Scientist: The target is AlkB, an alpha-ketoglutarate-dependent dioxygenase from Gammaproteobacteria. The site spans several helices and nearby loops, and the binder is a 120-residue nanobody.

The target sequence is: MSQKDLFIFGDVPLQSVELIELEDGEILWVRHFYDEDMAQQLYSRLQEEIPWRQDSIRIAGKMVPIPRLQAWFGDPGMVYTYSGLTLDPQPWNDTLQHIKQQIEDYSDTHFNSLLANLYRDQQDSVGWHADNEPELGQNPVIASLSLGSERTFQLKHRQHPERKLDLDLQSGDLLIMKGALQHHWQHQIPKRRQPCKPRINLTFRRIIEAGQPNCDA

The starting design is: EVQLVESGGGLVQAGGSLRLSCAASGFSISDYSFDWYRQAPGKQRVVVASILDEGFMLYSNSVKGRFTISRDNAKNTVYLQMNSLKPEDTAVYYCAARHRNSYRLRGGYWGQGTQVTVSS

Predicted complex (target, then binder):
Amino acid sequence: MSQKDLFIFGDVPLQSVELIELEDGEILWVRHFYDEDMAQQLYSRLQEEIPWRQDSIRIAGKMVPIPRLQAWFGDPGMVYTYSGLTLDPQPWNDTLQHIKQQIEDYSDTHFNSLLANLYRDQQDSVGWHADNEPELGQNPVIASLSLGSERTFQLKHRQHPERKLDLDLQSGDLLIMKGALQHHWQHQIPKRRQPCKPRINLTFRRIIEAGQPNCDA
Amino acid sequence: EVQLVESGGGLVQAGGSLRLSCAASGFSISDYSFDWYRQAPGKQRVVVASILDEGFMLYSNSVKGRFTISRDNAKNTVYLQMNSLKPEDTAVYYCAARHRNSYRLRGGYWGQGTQVTVSS
Repeated sequence: MSQKDLFIFGDVPLQSVELIELEDGEILWVRHFYDEDMAQQLYSRLQEEIPWRQDSIRIAGKMVPIPRLQAWFGDPGMVYTYSGLTLDPQPWNDTLQHIKQQIEDYSDTHFNSLLANLYRDQQDSVGWHADNEPELGQNPVIASLSLGSERTFQLKHRQHPERKLDLDLQSGDLLIMKGALQHHWQHQIPKRRQPCKPRINLTFRRIIEAGQPNCDA
Repeated sequence: EVQLVESGGGLVQAGGSLRLSCAASGFSISDYSFDWYRQAPGKQRVVVASILDEGFMLYSNSVKGRFTISRDNAKNTVYLQMNSLKPEDTAVYYCAARHRNSYRLRGGYWGQGTQVTVSS
């Protein structure tokens, strides 16, 4: 059993780090990557700053609004397409750049894009999917920061659906997902029966541009 | 020759105050966000306060209401005013600078730290 020596941000008494090793990937769950007060300060600022919008996607020939609000940020030219929807990036703002830099330092991974999601209440959701679009390449590293209300993040294996995980993500929690996880597992945020307050999720990714030379020589 | 130099640490009795300074040379702080970190003996380094280049400020739960981060761009210096100090505030305090718009400055600049010791 390997236990990673992790650099932890925020107050030590509440923060914990859990490594979940899967056959085909791993999840690092950093509880309280931001403590509750830092997370609330960031939540309040981002709720106001992000130009939230409700996009529509095509389902069976009809345009259907997604059950959440979102915004796409990234370096210039980091266009993202999912479910037939193409998103042009908003430029980074100071708050998002600050968060990105802290997560990059922690994970030793560069990110050039961000999908921000706002789940307004218990009826907002995202169905089973994987972050496996071609521009993310093989074995993408995904960093997911939760702010605001608790929501359950569910994973299931595509070929062995009895293999399941439920992660109750709290405000300030960071997930780092690695390995072949996006190729073998799906995940969702289900609707809830009980009322809940809004949740912001920040999903950081590295988009790979085909044909780019390696400049490290 | 970029440099951050912390100063203002020392020994203080519980309930007292200290003001830490982080003086920058070799660059203008106006385009940088700053963090104050602290590291207690045997503990990991943690962020206690941040100030973004547009002035938005963040504080950890343990220092909110007691510590105030500020910047003076004309003096090229960032400050941490620490009031109502407690023995658990004993740590080495570091300032760190990160550029607003450049990934190439990831990890930024760090000072060497200044010791704060709070006696009961």

Colleague: Every structure and binding outcome here comes from computation, not measurement. Numbering runs sequentially along each chain, without an antibody scheme.

Scientist: Binder Tyr59, in CDR2, makes a backbone hydrogen bond to target Gln41. What does Y59S do?

Colleague: It gives a predicted loss, so Tyr59 stays. The design cannot be placed reliably on the target. Serine has the same backbone, which suggests that the tyrosine side chain matters, perhaps by supporting the local structure.

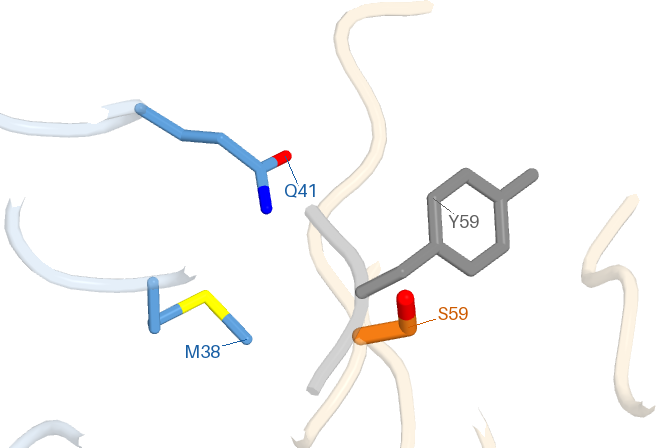
Y59S is shown with the old side chain in gray, the new one in orange, and target Met38 and Gln41 in blue. These views use one predicted model apiece and draw its polar contacts as dashes; a bond that most other predictions lack is treated as absent in the text.

Scientist: Binder Glu54, also in CDR2, lies against target Asp94, acid beside acid. How does E54D fare?

Colleague: That is a predicted gain, and it becomes the best design so far. Asp54 forms a salt bridge with target Arg45, although target Glu49 and Asp94 are close. The shorter side chain probably positions its charge better. In the binder framework, Arg38 pairs with target Asp11, Val46 meets target Ile8, and Val47 bonds backbone to backbone with target Gly10.

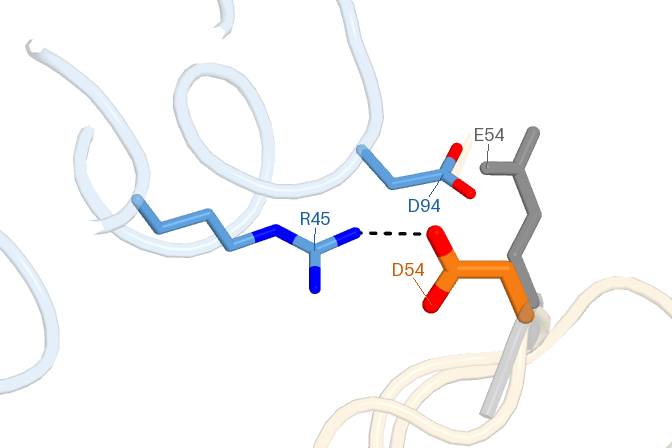
E54D is shown with target Arg45 and Asp94.

Scientist: In CDR3, binder Ser102 hydrogen-bonds to target Gln101. What about S102F?

Colleague: A loss is predicted, and serine is kept. Phe102 only grazes Gln101, and binder Val46 loses its contact with target Ile8. The ring cannot replace the hydroxyl as a hydrogen-bonding group, and its bulk seems unsuited to this polar spot.

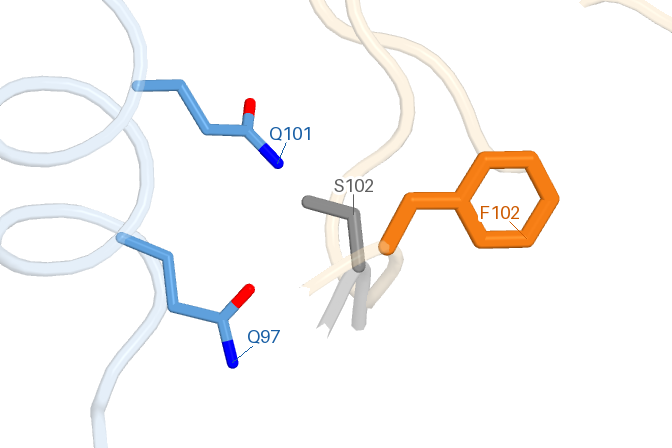
S102F is shown with target Gln97 and Gln101.

Scientist: Binder Phe56, in CDR2, rests against target Arg45. What happens with F56D?

Colleague: The predicted loss is large, so Phe56 remains. There is no dependable pose to inspect. Aspartate could in principle pair with arginine, but a broad, nonpolar ring lying along that side chain is probably worth more here than an opposite charge.

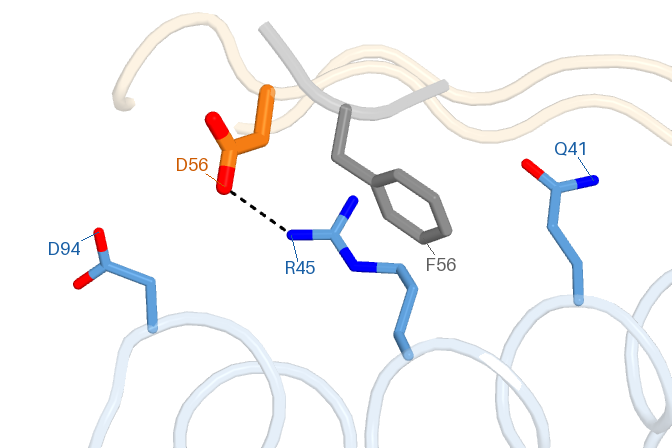
F56D is shown with target Gln41, Arg45 and Asp94.

Scientist: Binder His99, in CDR3, has a backbone hydrogen bond to target Gln101. How does H99Y compare?

Colleague: It comes out as a predicted loss and is dropped. The binder's placement is uncertain, so contacts cannot explain the result. The larger ring may disturb the loop's shape.

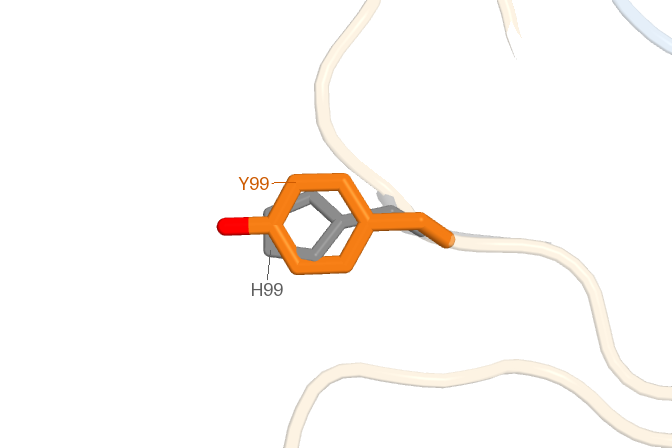
H99Y is shown, with no target residue near enough to draw.

Scientist: Binder Ser50, in CDR2, lightly brushes target His98 and Gln102. And S50N?

Colleague: That brings a large predicted loss, and Ser50 stays. No convincing arrangement of the complex emerges. Light contact need not mean spare room, and asparagine may be too big for the space serine occupies.

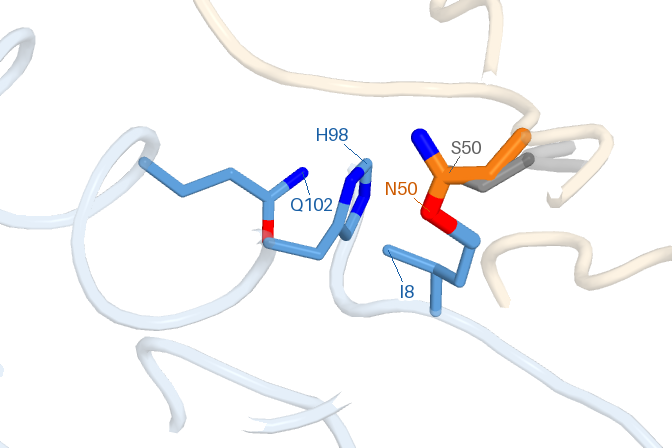
S50N is shown with target Ile8, His98 and Gln102.

Scientist: Binder Met57, in CDR2, makes only glancing contact with target Gln41. What does M57A do?

Colleague: It yields a predicted gain, making E54D+M57A the best design so far. Ala57 touches Gln41 just as lightly. Elsewhere, binder Lys64 gains a salt bridge with target Asp37, while binder Arg38 loses its bridge to target Asp11. Trimming a long, little-used side chain may let the neighboring framework settle differently, though the local contacts offer no explanation.

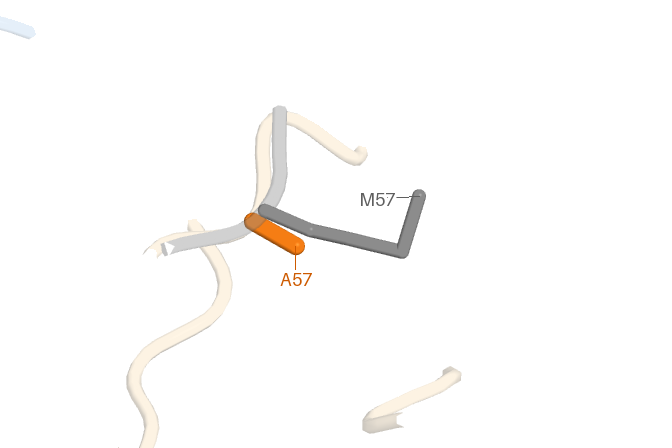
M57A is shown, with no target residue within drawing range.

Scientist: Back at binder Tyr59, with its backbone bond to target Gln41, what comes of Y59W?

Colleague: A large predicted loss, so tyrosine is retained. Trp59 keeps the backbone bond. Binder Lys64 no longer lies against target Asp37, although the bridge from binder Arg38 to target Asp11 returns. Since serine and tryptophan both do worse, tyrosine's particular size and shape seem to matter.

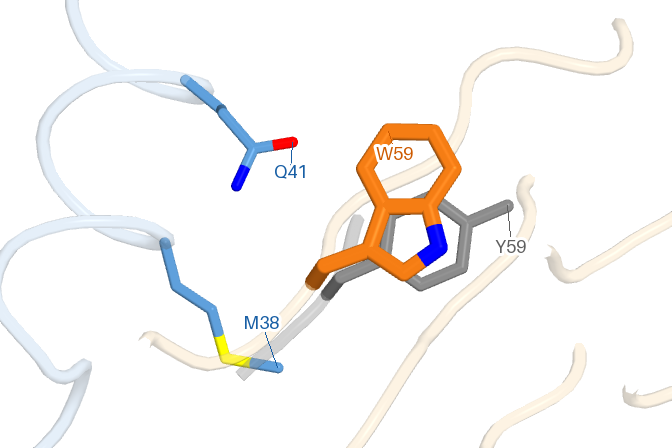
Y59W is shown with target Met38 and Gln41.

Scientist: Binder Asn101, in CDR3, just reaches target Gln97. How does N101Y do?

Colleague: This design shows a predicted loss and is set aside. Tyr101 only skims target Gln97 and Gln101. Binder Arg38 regains target Asp11, but salt bridges disappear between binder Lys64 and target Asp37, and between binder Arg106 and target Asp108. The ring may unsettle the wider interface while adding little itself.

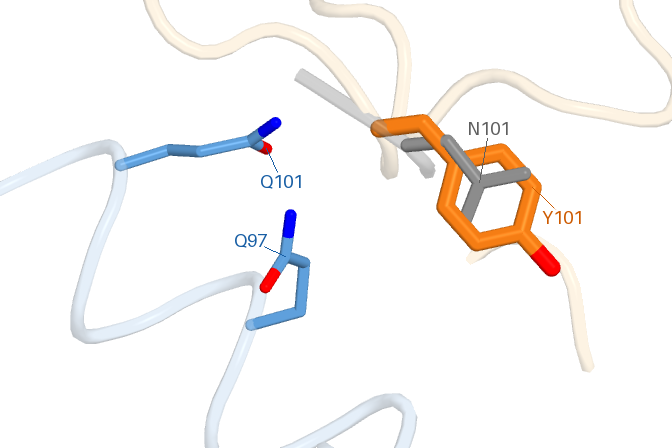
N101Y is shown with target Gln97 and Gln101.

Scientist: Next door, binder Arg100 makes a backbone hydrogen bond to target Gln97. What about R100K?

Colleague: The prediction is essentially unchanged, and Arg100 stays. Lys100 preserves both the backbone bond and the positive charge, which probably explains the tolerance.

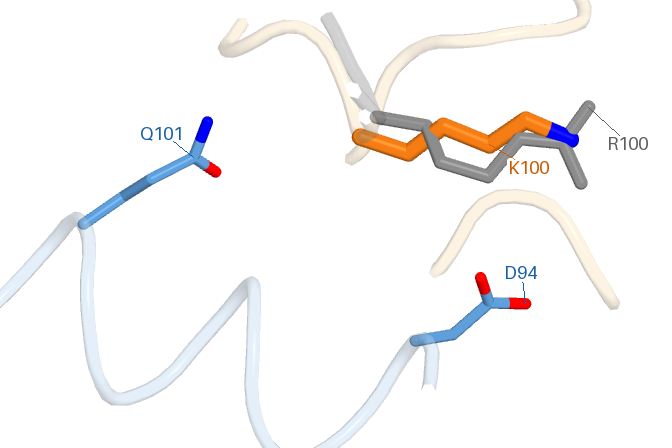
R100K is shown with target Asp94 and Gln101.

Scientist: F56Y adds a hydroxyl to the binder ring that lies on target Arg45. What follows?

Colleague: A predicted loss, leaving Phe56 in place. Tyr56 still rests on Arg45, but binder Lys64 loses its salt bridge with target Asp37. Together with F56D, this suggests a preference for a wholly nonpolar ring, though the link to that bridge is unclear.

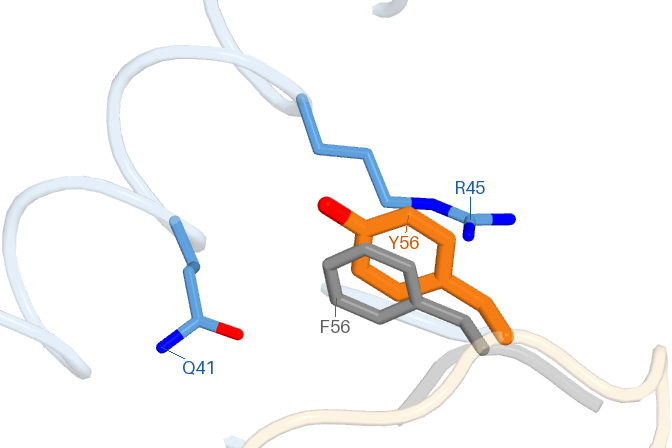
F56Y is shown with target Gln41 and Arg45.

Scientist: In the best design so far, binder Ser102 lightly touches target Gln97 and Gln101. How does S102T fare?

Colleague: It registers a predicted loss, so serine stays. Thr102 brushes those residues and target Lys100 without forming a firm contact. With both threonine and phenylalanine disfavored, this part of the loop may need a very small side chain.

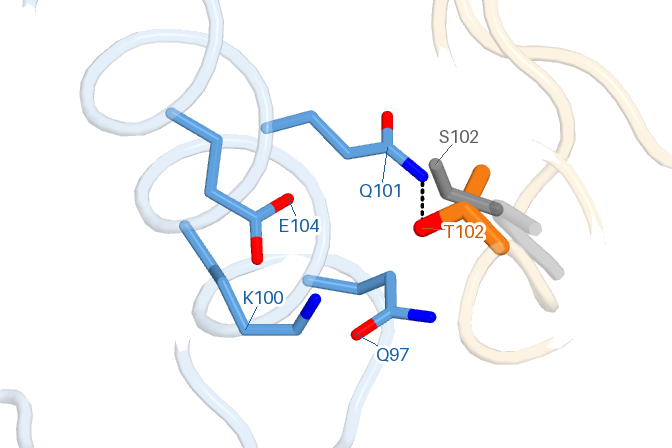
S102T is shown with target Gln97, Lys100, Gln101 and Glu104.

Scientist: And N101T, where the binder's asparagine grazes target Gln97?

Colleague: Predicted binding is about level, and Asn101 is kept. Thr101 makes faint contact with target Gln97 and Gln101. The position appears to accept a compact polar residue more readily than a bulky tyrosine.

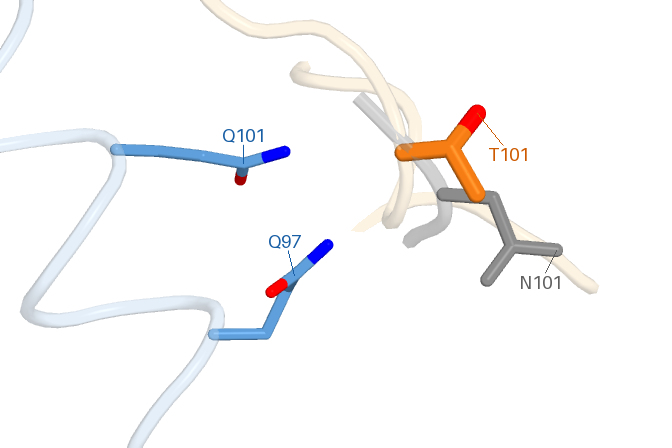
N101T is shown with target Gln97 and Gln101.

Scientist: Binder Leu105, in CDR3, sits against target His110. What does L105N change?

Colleague: Neither a gain nor a loss is predicted, so Leu105 carries on. Asn105 has no persistent contact with the target, which suggests that the leucine's packing contributes little in this design.

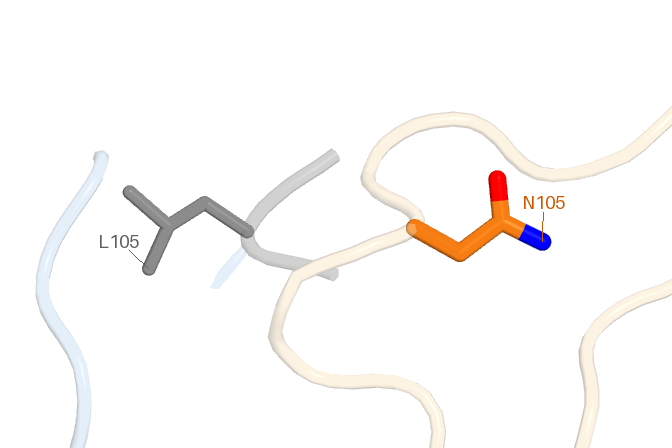
L105N is shown with the old binder overlaid on the new pose and no target residue close enough to draw.

Scientist: Binder Gly107, also in CDR3, has no lasting target contact. What happens with G107Y?

Colleague: The result is a predicted loss, and glycine remains. Tyr107 reaches target Phe7 and lies against it, but binder Arg106 loses its salt bridge with target Asp108. Glycine may allow a backbone shape that aims the neighboring arginine at its partner.

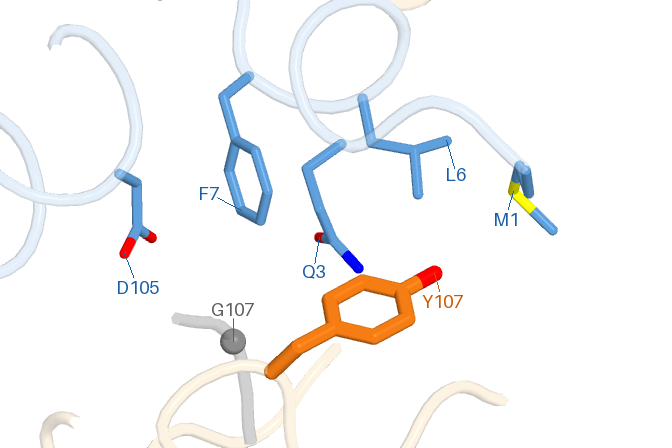
G107Y is shown with target Met1, Gln3, Leu6, Phe7 and Asp105.

Scientist: Binder Arg98, in CDR3, lies along target Gln101 and forms a salt bridge with target Asp105. How about R98T?

Colleague: A loss is predicted, so Arg98 stays. Thr98 still contacts Gln101 but cannot make the bridge, and the binder shifts. Binder Asp35 gains a hydrogen bond to target His98, binder Leu52 meets target Arg45, and binder Asp53 makes a backbone hydrogen bond to target Asp94. Meanwhile, binder Lys64 loses its bridge to target Asp37, and binder His99 its backbone bond to target Gln101. The long, positive arginine probably helps fix the binder's orientation.

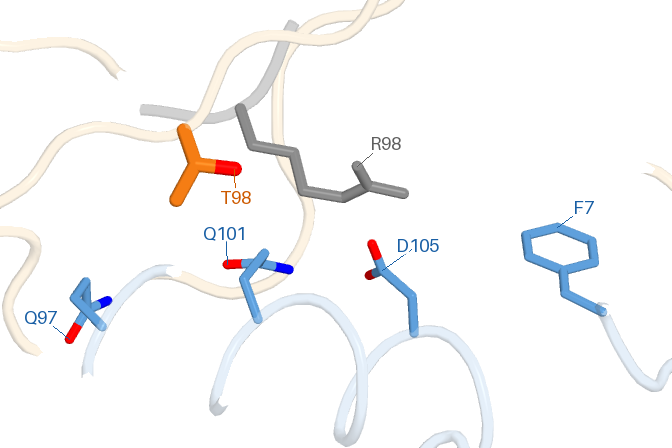
R98T is shown with target Phe7, Gln97, Gln101 and Asp105.

Scientist: Binder Leu58, in CDR2, nestles against target Gln41 and Leu42. What does L58F do?

Colleague: It produces a predicted gain, and E54D+M57A+L58F is now the best design so far. Phe58 keeps those contacts and extends to target Met38 and His98. That histidine also gains packing from binder Ser33 and a hydrogen bond from binder Asp35, both in CDR1. The ring likely fills a partly hydrophobic space between helices more fully than leucine does.

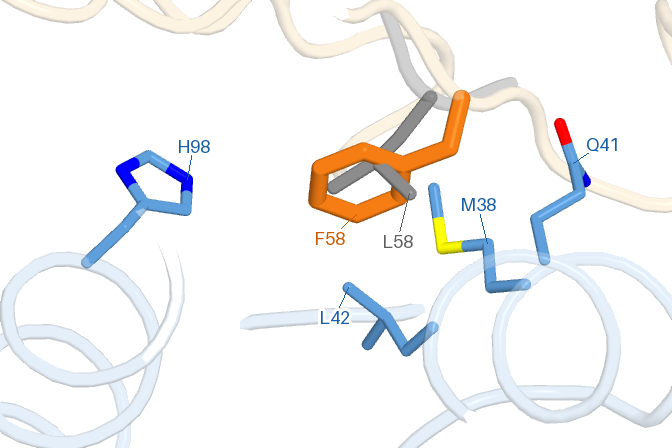
L58F is shown with target Met38, Gln41, Leu42 and His98.

Scientist: Binder Asp53, in CDR2, touches target Asp94, which carries the same charge. How does D53S compare?

Colleague: There is a predicted gain, and the substitution is carried forward. Ser53 hydrogen-bonds to Asp94, although binder Ser33 gives up its packing against target His98. Replacing a repelling carboxylate with a neutral hydrogen-bond donor is the likely benefit.

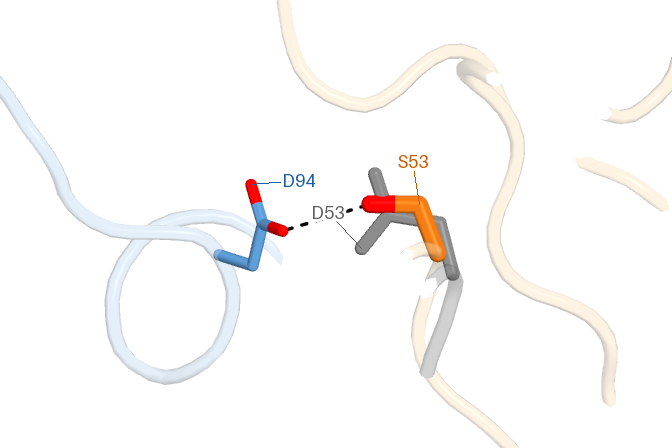
D53S is shown with target Asp94.

Scientist: Which design is best overall?

Colleague: It is D53S+E54D+M57A+L58F, a large predicted gain over the start, with a confidently modelled interface.

Its sequence is: EVQLVESGGGLVQAGGSLRLSCAASGFSISDYSFDWYRQAPGKQRVVVASILSDGFAFYSNSVKGRFTISRDNAKNTVYLQMNSLKPEDTAVYYCAARHRNSYRLRGGYWGQGTQVTVSS

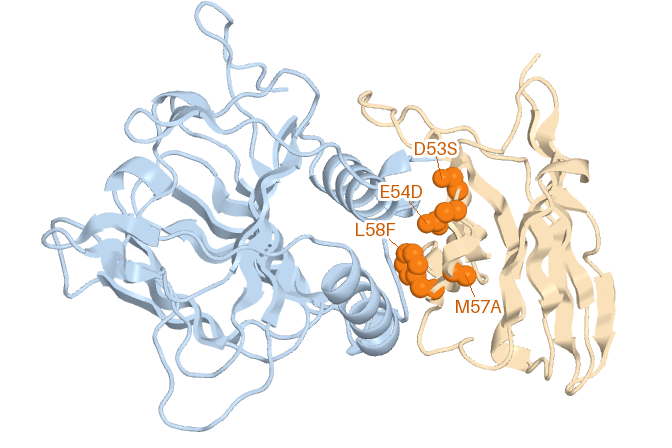
The whole final complex is shown with the target in pale blue, the binder in pale orange, and side chains that differ from the start as orange spheres.

Scientist: So what does this target want from a binder?

Colleague: The predictions favor a CDR2 that combines nonpolar packing with carefully placed charge. Binder Phe56 lies on target Arg45, binder Phe58 spans target Met38, Gln41, Leu42 and His98, and binder Leu52 adds packing nearby. Beside target Asp94, they favor a neutral hydrogen-bond donor at binder position 53 and a short acid at 54 that pairs with target Arg45. They also prefer small residues at binder positions 50 and 57, and tyrosine at 59.

In CDR3, the favored design sets positive side chains against acids: binder Arg98, Arg100 and Arg106 pair with target Asp105, Asp94 and Asp108, respectively. Lysine at binder position 100, threonine at 101 and asparagine at 105 each appear tolerated. The framework takes part too, with binder Val47 bonding to the backbone of target Ile8 and Gly10, and binder Lys64 pairing with target Asp37.

The predictions argue against added bulk at binder Ser50, His99, Ser102 and Gly107, a large ring at 101, polar groups at 56, and giving up the arginine at 98. They tend to favor a new contact when it leaves the salt bridges from CDR3 intact.